A surface crowded with carboxylates is an awkward thing to bind. Glutamate and aspartate are well solvated, so a partner that covers them has to replace the water it strips away, while also fitting the nonpolar side chains in between. That is the problem posed by TsgA13, a putative ABC transporter glucose-binding protein from Haloferax volcanii, and the binder here is a nanobody. All structures and changes in binding are predictions, not measurements.

Target sequence: TGGDTGDTDDTEASETTASEGTTSGTTTGDVETTDGGGPSEGETVNAAWVYISEIGDLGWSWAHDQARQAVDEQYDWLETEYTEAVAPSDSERVFEQYAQGDVDVIFGTTFGYQDPMYAVAEDYPDTVFEHATGYRTRENMGRYMGRIYEPRYLAGQATGMVTENNTIGYVAAFPIPEVVRSINAMALGARSVNPEATFKVRWVNAWFDPPTAREAANALIDEGCDVIAQEQDSPAAVRAASDAGVWTSGYNAPMGQFGGENYLISPIWDWTEFYGPTLESLHEGSWEADAFWGGMETGVPMLDEWGPNVSQEVKDQVAATEEQILNDELDVWAGSAFEGESDEFLFQEMSSFVEGVEGEVPS

Starting nanobody: EVQLVESGGGLVQPGGSLRLSCAASGFTFRSYRMYWVRQAPGKGLEWVSEISTGGSLTKYPDSVKGRFTISRDNAKNTLYLQMNSLRPEDTAVYYCARGSTYWQYGSGTFDYRGQGTLVTVSS

Residues are numbered sequentially along each chain, not by an antibody scheme. Every swap is in the nanobody, usually in its binding loops, CDR1, CDR2 and CDR3. Each variant is built on the best design so far and compared with it. At first that is the starting design, which cannot be placed reliably on the target.

T101P+W103Y+Y105W ranks about the same as the start. These CDR3 swaps introduce a proline, which restricts the backbone, and make a tryptophan and a tyrosine trade places. The nanobody has no dependable position before or after, so there are no contacts to interpret, and the swaps are dropped.

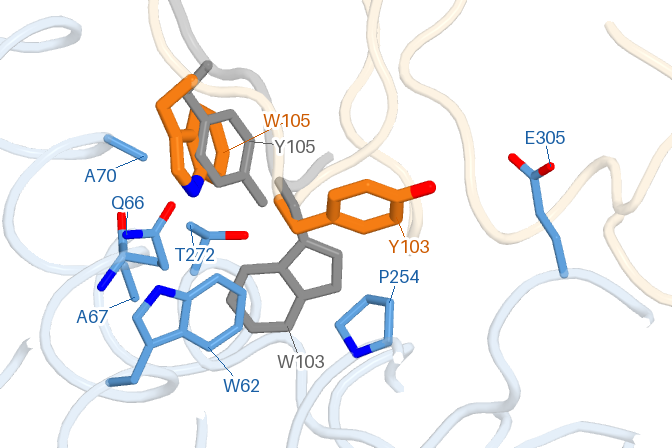
The W103Y and Y105W swaps, with old side chains in gray, new ones in orange, and target residues including Trp62, Gln66 and Ala70 in blue. These views use one predicted model apiece and draw its polar contacts as dashes; the description keeps to bonds found in a majority of the models.

T53Y+W103Y+Y105W ranks worse. The same aromatic exchange now comes with a bulky ring in place of a small threonine in CDR2. The binding geometry is still uncertain, so contacts cannot explain the decline, and the starting design stays.

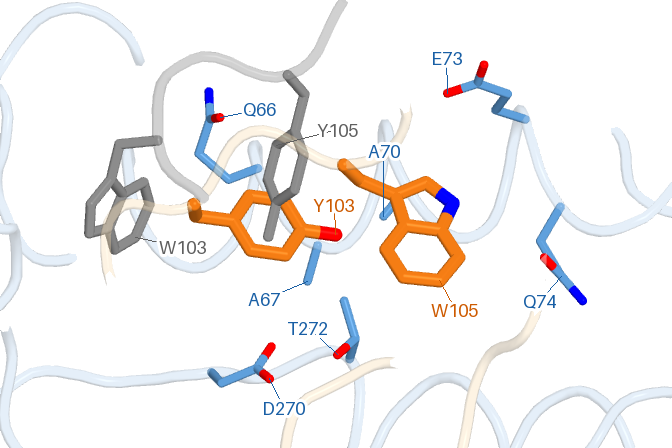
W103Y and Y105W, shown with target residues including Gln66, Ala70, Glu73 and Gln74.

W103Y+Y105W+T109Y comes out ahead in the prediction. A credible pose appears, with the binder's Trp105 lying against Ala70 on a target helix. Alanine's small methyl group plausibly lets a broad indole ring approach closely. Neither Tyr103 nor Tyr109 of the binder holds a lasting contact, and the aromatic exchange brought no gain in the earlier combinations, so Trp105 cannot take the credit alone. All three swaps are carried forward.

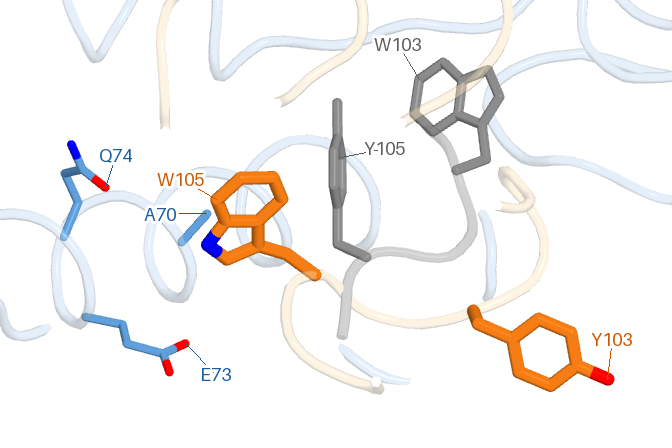
W103Y and Y105W beside target Ala70, Glu73 and Gln74, with the old binder laid onto the new pose.

With T53R+G99H+W105Q, the modelled interaction gets far weaker. Beforehand, the binder's Thr53 hydrogen bonds to target Asp270 and rests against Met302, its Gly99 grazes target Glu305, and its Trp105 covers target Ala70. Afterward, no reliable pose remains. Arginine might seem a natural partner for aspartate, but it may be too long for a place that threonine fits. Crowding by histidine or loss of the indole could equally be responsible. The variant is discarded.

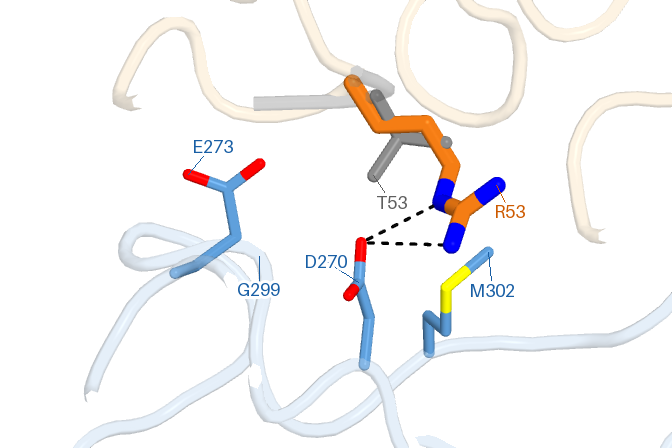
T53R with target Asp270, Glu273, Gly299 and Met302.

L57S+T101L also ranks far worse. The binder's Leu57 had nestled among target Ala70, Val71, Gln74, Tyr75 and Thr272, while the backbone of its Thr101 hydrogen bonded to target Glu305. The variant can no longer be placed with confidence and is not kept. Serine is probably too small and polar to fill leucine's niche, although the CDR3 swap may contribute too.

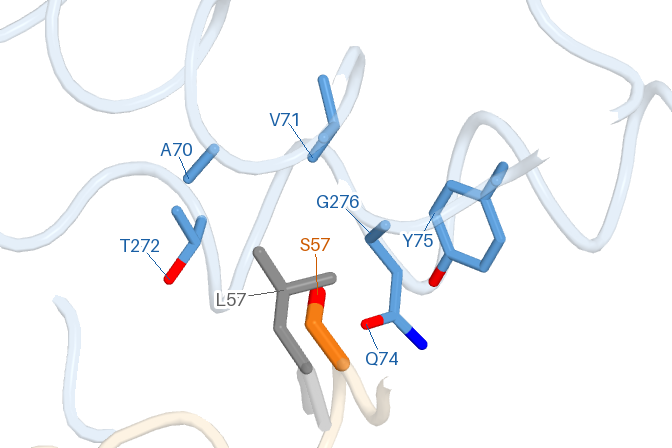
L57S among target Ala70, Val71, Gln74, Tyr75 and Thr272.

P61A+K65E+Y109E ranks better and becomes the best design so far. The first two swaps lie in the framework and the third in CDR3, and none of these positions contacts the target steadily before or after. The pose moves, however. The binder's Tyr102 gains packing against target Ile268 and Asp270, plus a hydrogen bond to the backbone of Trp269. Meanwhile, binder Gly55 loses its backbone hydrogen bond to target Glu273, and binder Leu57 draws away from target Val71 and Gln74. Any benefit seems indirect, and simple charge matching would not suggest adding glutamates against so acidic a target.

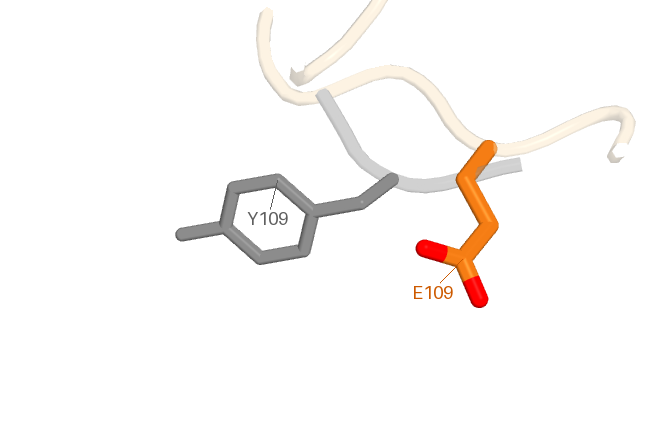
Y109E, with no target residue near enough to be drawn.

Y102P alone leaves the ranking essentially unchanged. The binder's tyrosine had touched target Pro254, Ile268, Asp270 and Met302 and hydrogen bonded to the Trp269 backbone, whereas proline keeps only Met302. Its neighbor in the binder, Tyr103, takes over the Pro254 contact and the Trp269 bond, which may explain why losing the ring costs so little. Elsewhere, binder Leu57 regains target Gln74, and binder Arg30 loses its salt bridge to target Glu322. The best design so far retains Tyr102.

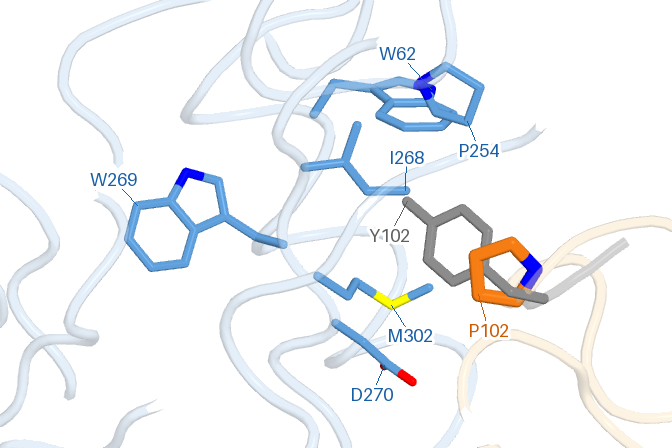
Y102P with target residues including Pro254, Ile268, Trp269, Asp270 and Met302.

S107E+E109T comes out far behind in the prediction. Neither CDR3 position had a persistent target contact, yet the variant loses its defined pose. Moving a negative charge along the loop might alter its shape or bring repulsion from the target, but the contacts offer no explanation. Both swaps are dropped.

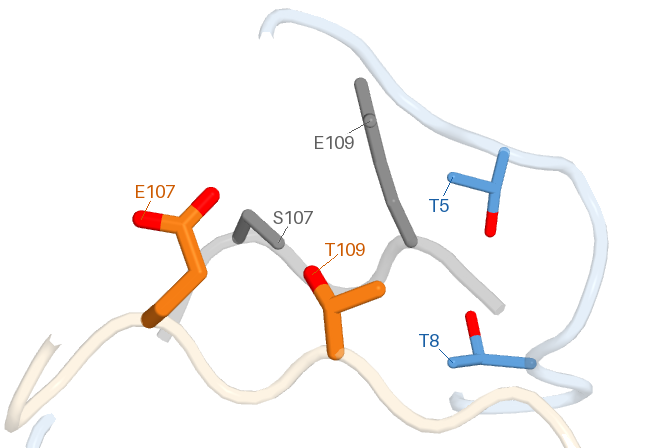
S107E and E109T with target Thr5 and Thr8.

R98K+Y102W+E109T finishes about level with the best design so far. The binder's Trp102 keeps the tyrosine's packing partners, gives up the bond to target Trp269, and reaches target Trp62, Gln66, Ser14 and Glu15, hydrogen bonding to the last. In the shifted pose, binder Thr53 bonds to target Thr16 and loses a hydrogen bond to Glu273. Binder positions 98 and 109 still hold no steady contact. A wider footprint does not necessarily mean stronger predicted binding, and the variant is set aside.

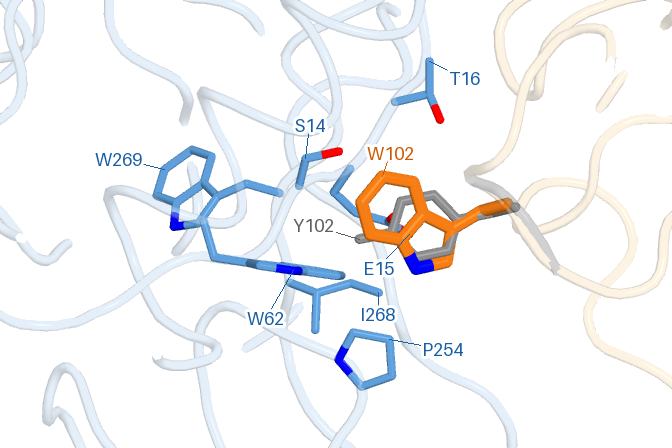
Y102W with target residues including Ser14, Glu15, Trp62, Pro254 and Ile268.

With T28I+S100K+Y102W, the modelled interaction gets far stronger. In CDR1, where Thr28 had no stable contact, Ile28 lies against target Glu305 and Trp306 and hydrogen bonds to Glu305 through its own backbone. In CDR3, Trp102 gives up the tyrosine's contacts with target Pro254 and Trp269, keeps Ile268, Asp270 and Met302, and adds Trp62 and Gln66. Binder Lys100 loses the serine's faint touch on target Glu305 and forms no lasting salt bridge. As the pose adjusts, binder Leu57 recovers target Gln74.

Larger nonpolar side chains meeting the target's tryptophans are a reasonable explanation. Still, Y102W brought no gain in its previous combination, so the credit belongs to the set. All three swaps are carried forward.

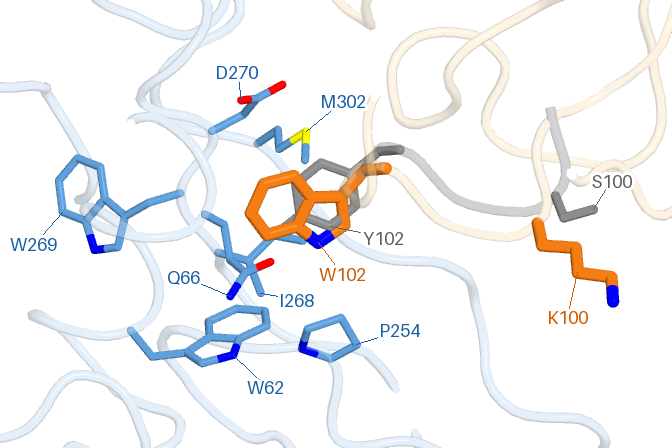
Y102W and S100K with target residues including Trp62, Gln66, Ile268, Asp270 and Met302.

R98K+E109D+Y112S makes no appreciable difference to the ranking. The binder's Arg98 only brushes target Glu305, and lysine lets that contact go as the pose shifts. Binder positions 109 and 112, also in CDR3, have no steady partner with either side chain. The swaps are not adopted.

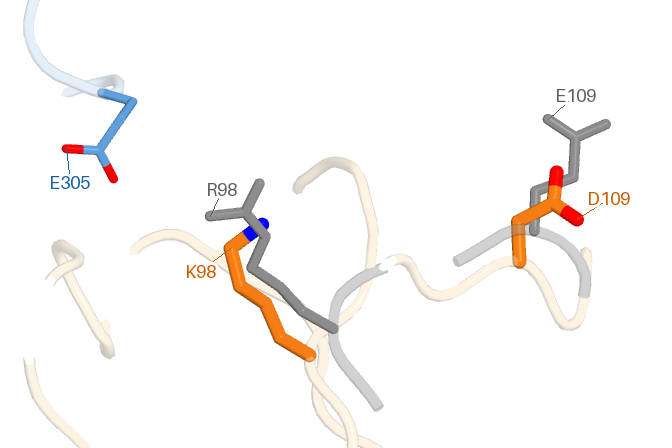
R98K and E109D with target Glu305.

F27P+T53Y+S56R ranks far worse. In the best design so far, the binder's Thr53 and Ser56 both hydrogen bond to target Glu273 through side chain and backbone. Thr53 also bonds to target Asp270, and Ser56 sits against target Pro277. Such a snug arrangement can replace the water around a carboxylate, and tyrosine and arginine are probably too large to reproduce it. Binder Phe27 only skims target Glu305, but proline there could distort CDR1, so the blame cannot be assigned. The variant has no trustworthy pose and is rejected.

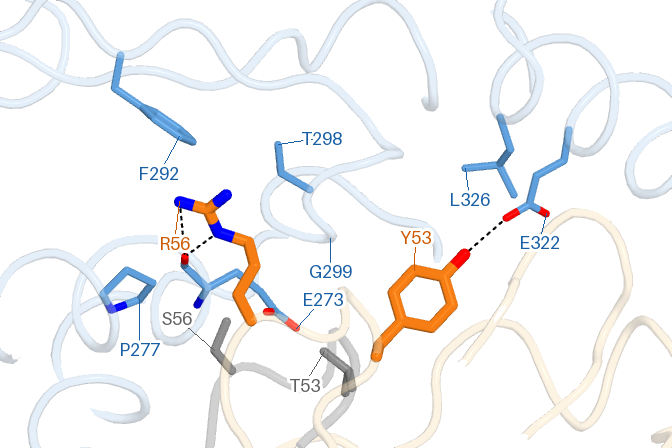
S56R and T53Y with target residues including Glu273 and Pro277.

For S31T+R98K+E109D, the prediction is about even. The binder's Ser31 hydrogen bonds to the backbone of target Leu303, and threonine, which also carries a hydroxyl, preserves that bond despite a shift in pose. Binder Lys98 and Asp109 again find no regular partner, and the best design so far stands.

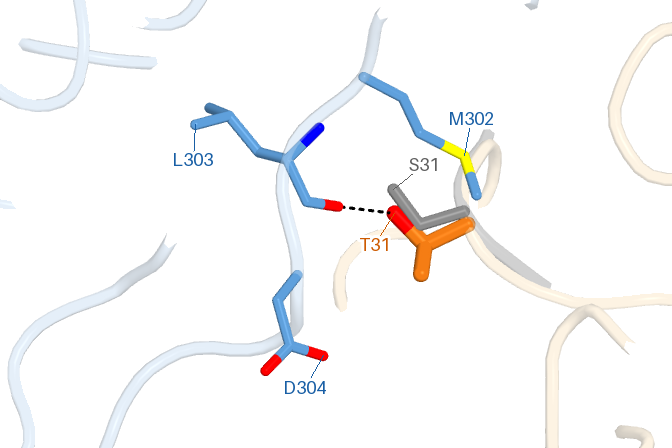
S31T beside target Met302, Leu303 and Asp304.

R98K+E109D on its own likewise ranks about the same. Both swaps preserve charge, and although the pose moves, all they give up is the light touch of binder Arg98 on target Glu305. Comparison with the earlier variants containing this pair suggests that Y112S and S31T are each close to neutral as well. The pair is not kept.

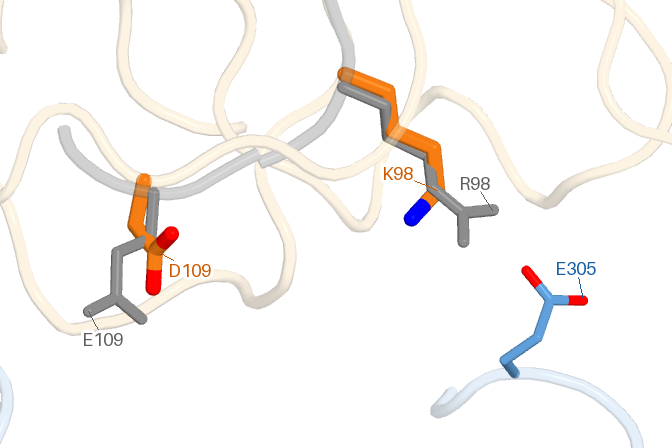
The R98K and E109D swaps, drawn with Glu305 of the target.

R30K+E109T comes out far behind in the prediction. The binder's Arg30 forms a salt bridge with target Glu322 and leans on Leu326. In the altered pose, lysine keeps the salt bridge and packs against Glu322 but loses Leu326, which suggests that arginine's longer reach and flat guanidinium group offer something beyond charge. Binder position 109 has no steady contact either way. However, E109T has appeared in both a large loss and a level result, so R30K cannot be blamed alone. Neither swap is retained.

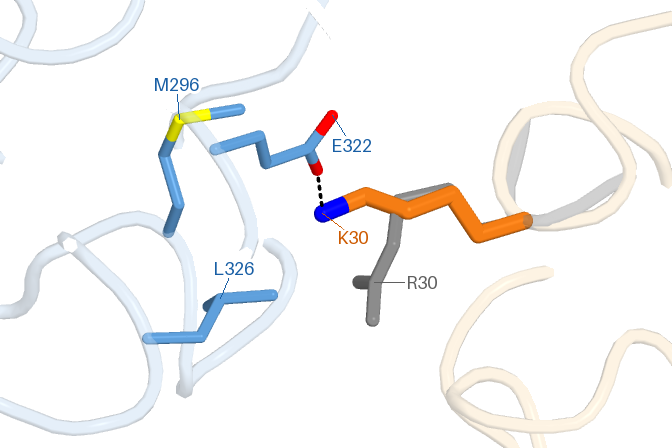
R30K with target Met296, Glu322 and Leu326, with the old binder laid onto the new pose.

The best design overall is therefore the one reached with T28I+S100K+Y102W. It differs from the start by T28I+P61A+K65E+S100K+Y102W+W103Y+Y105W+T109E, ranks far better, and has a confidently predicted interface.

Final nanobody: EVQLVESGGGLVQPGGSLRLSCAASGFIFRSYRMYWVRQAPGKGLEWVSEISTGGSLTKYADSVEGRFTISRDNAKNTLYLQMNSLRPEDTAVYYCARGKTWYQWGSGEFDYRGQGTLVTVSS

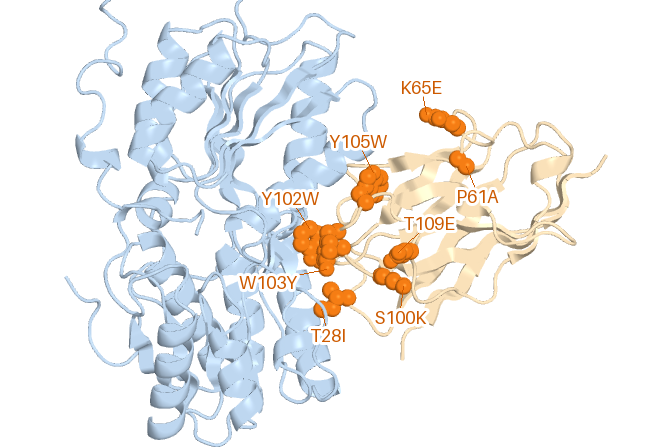
The whole final complex, with the target in pale blue, the binder in pale orange, and side chains that differ from the start as orange spheres.

The predictions favor a binder that meets this target with all three loops. In CDR2, they favor small residues that can hydrogen bond at close range: Ser52, Thr53, Gly54 and Ser56 surround target Glu273. Beside them, nonpolar Leu57 fills the niche at target Ala70, Gln74, Tyr75 and Thr272, the binder's Thr58 backbone bonds to target Gln74, and its Lys59 pairs with target Glu73. In CDR1, the favored arrangement has hydrophobic Ile28 against target Glu305 and Trp306, binder Tyr32 bonding to that same glutamate, binder Arg30 spanning target Glu322 and Leu326, and a small hydroxyl side chain at binder position 31 for the target's Leu303 backbone.

CDR3 supplies aromatic surface, with Trp102 and Tyr103 against target Trp62, Gln66 and the adjoining patch, and binder Trp105 over target Ala70, Glu73 and Gln74. Position 102 shows some tolerance, apparently because its neighbor can step in.

The predictions disfavor combinations that put bulky residues at binder positions 53 and 56, replace Leu57 or Trp105 with smaller polar ones, shorten Arg30, or move a glutamate to position 107. Even on this acidic surface, they appear to favor close fit and well-placed hydrogen bonds over simply adding positive charge.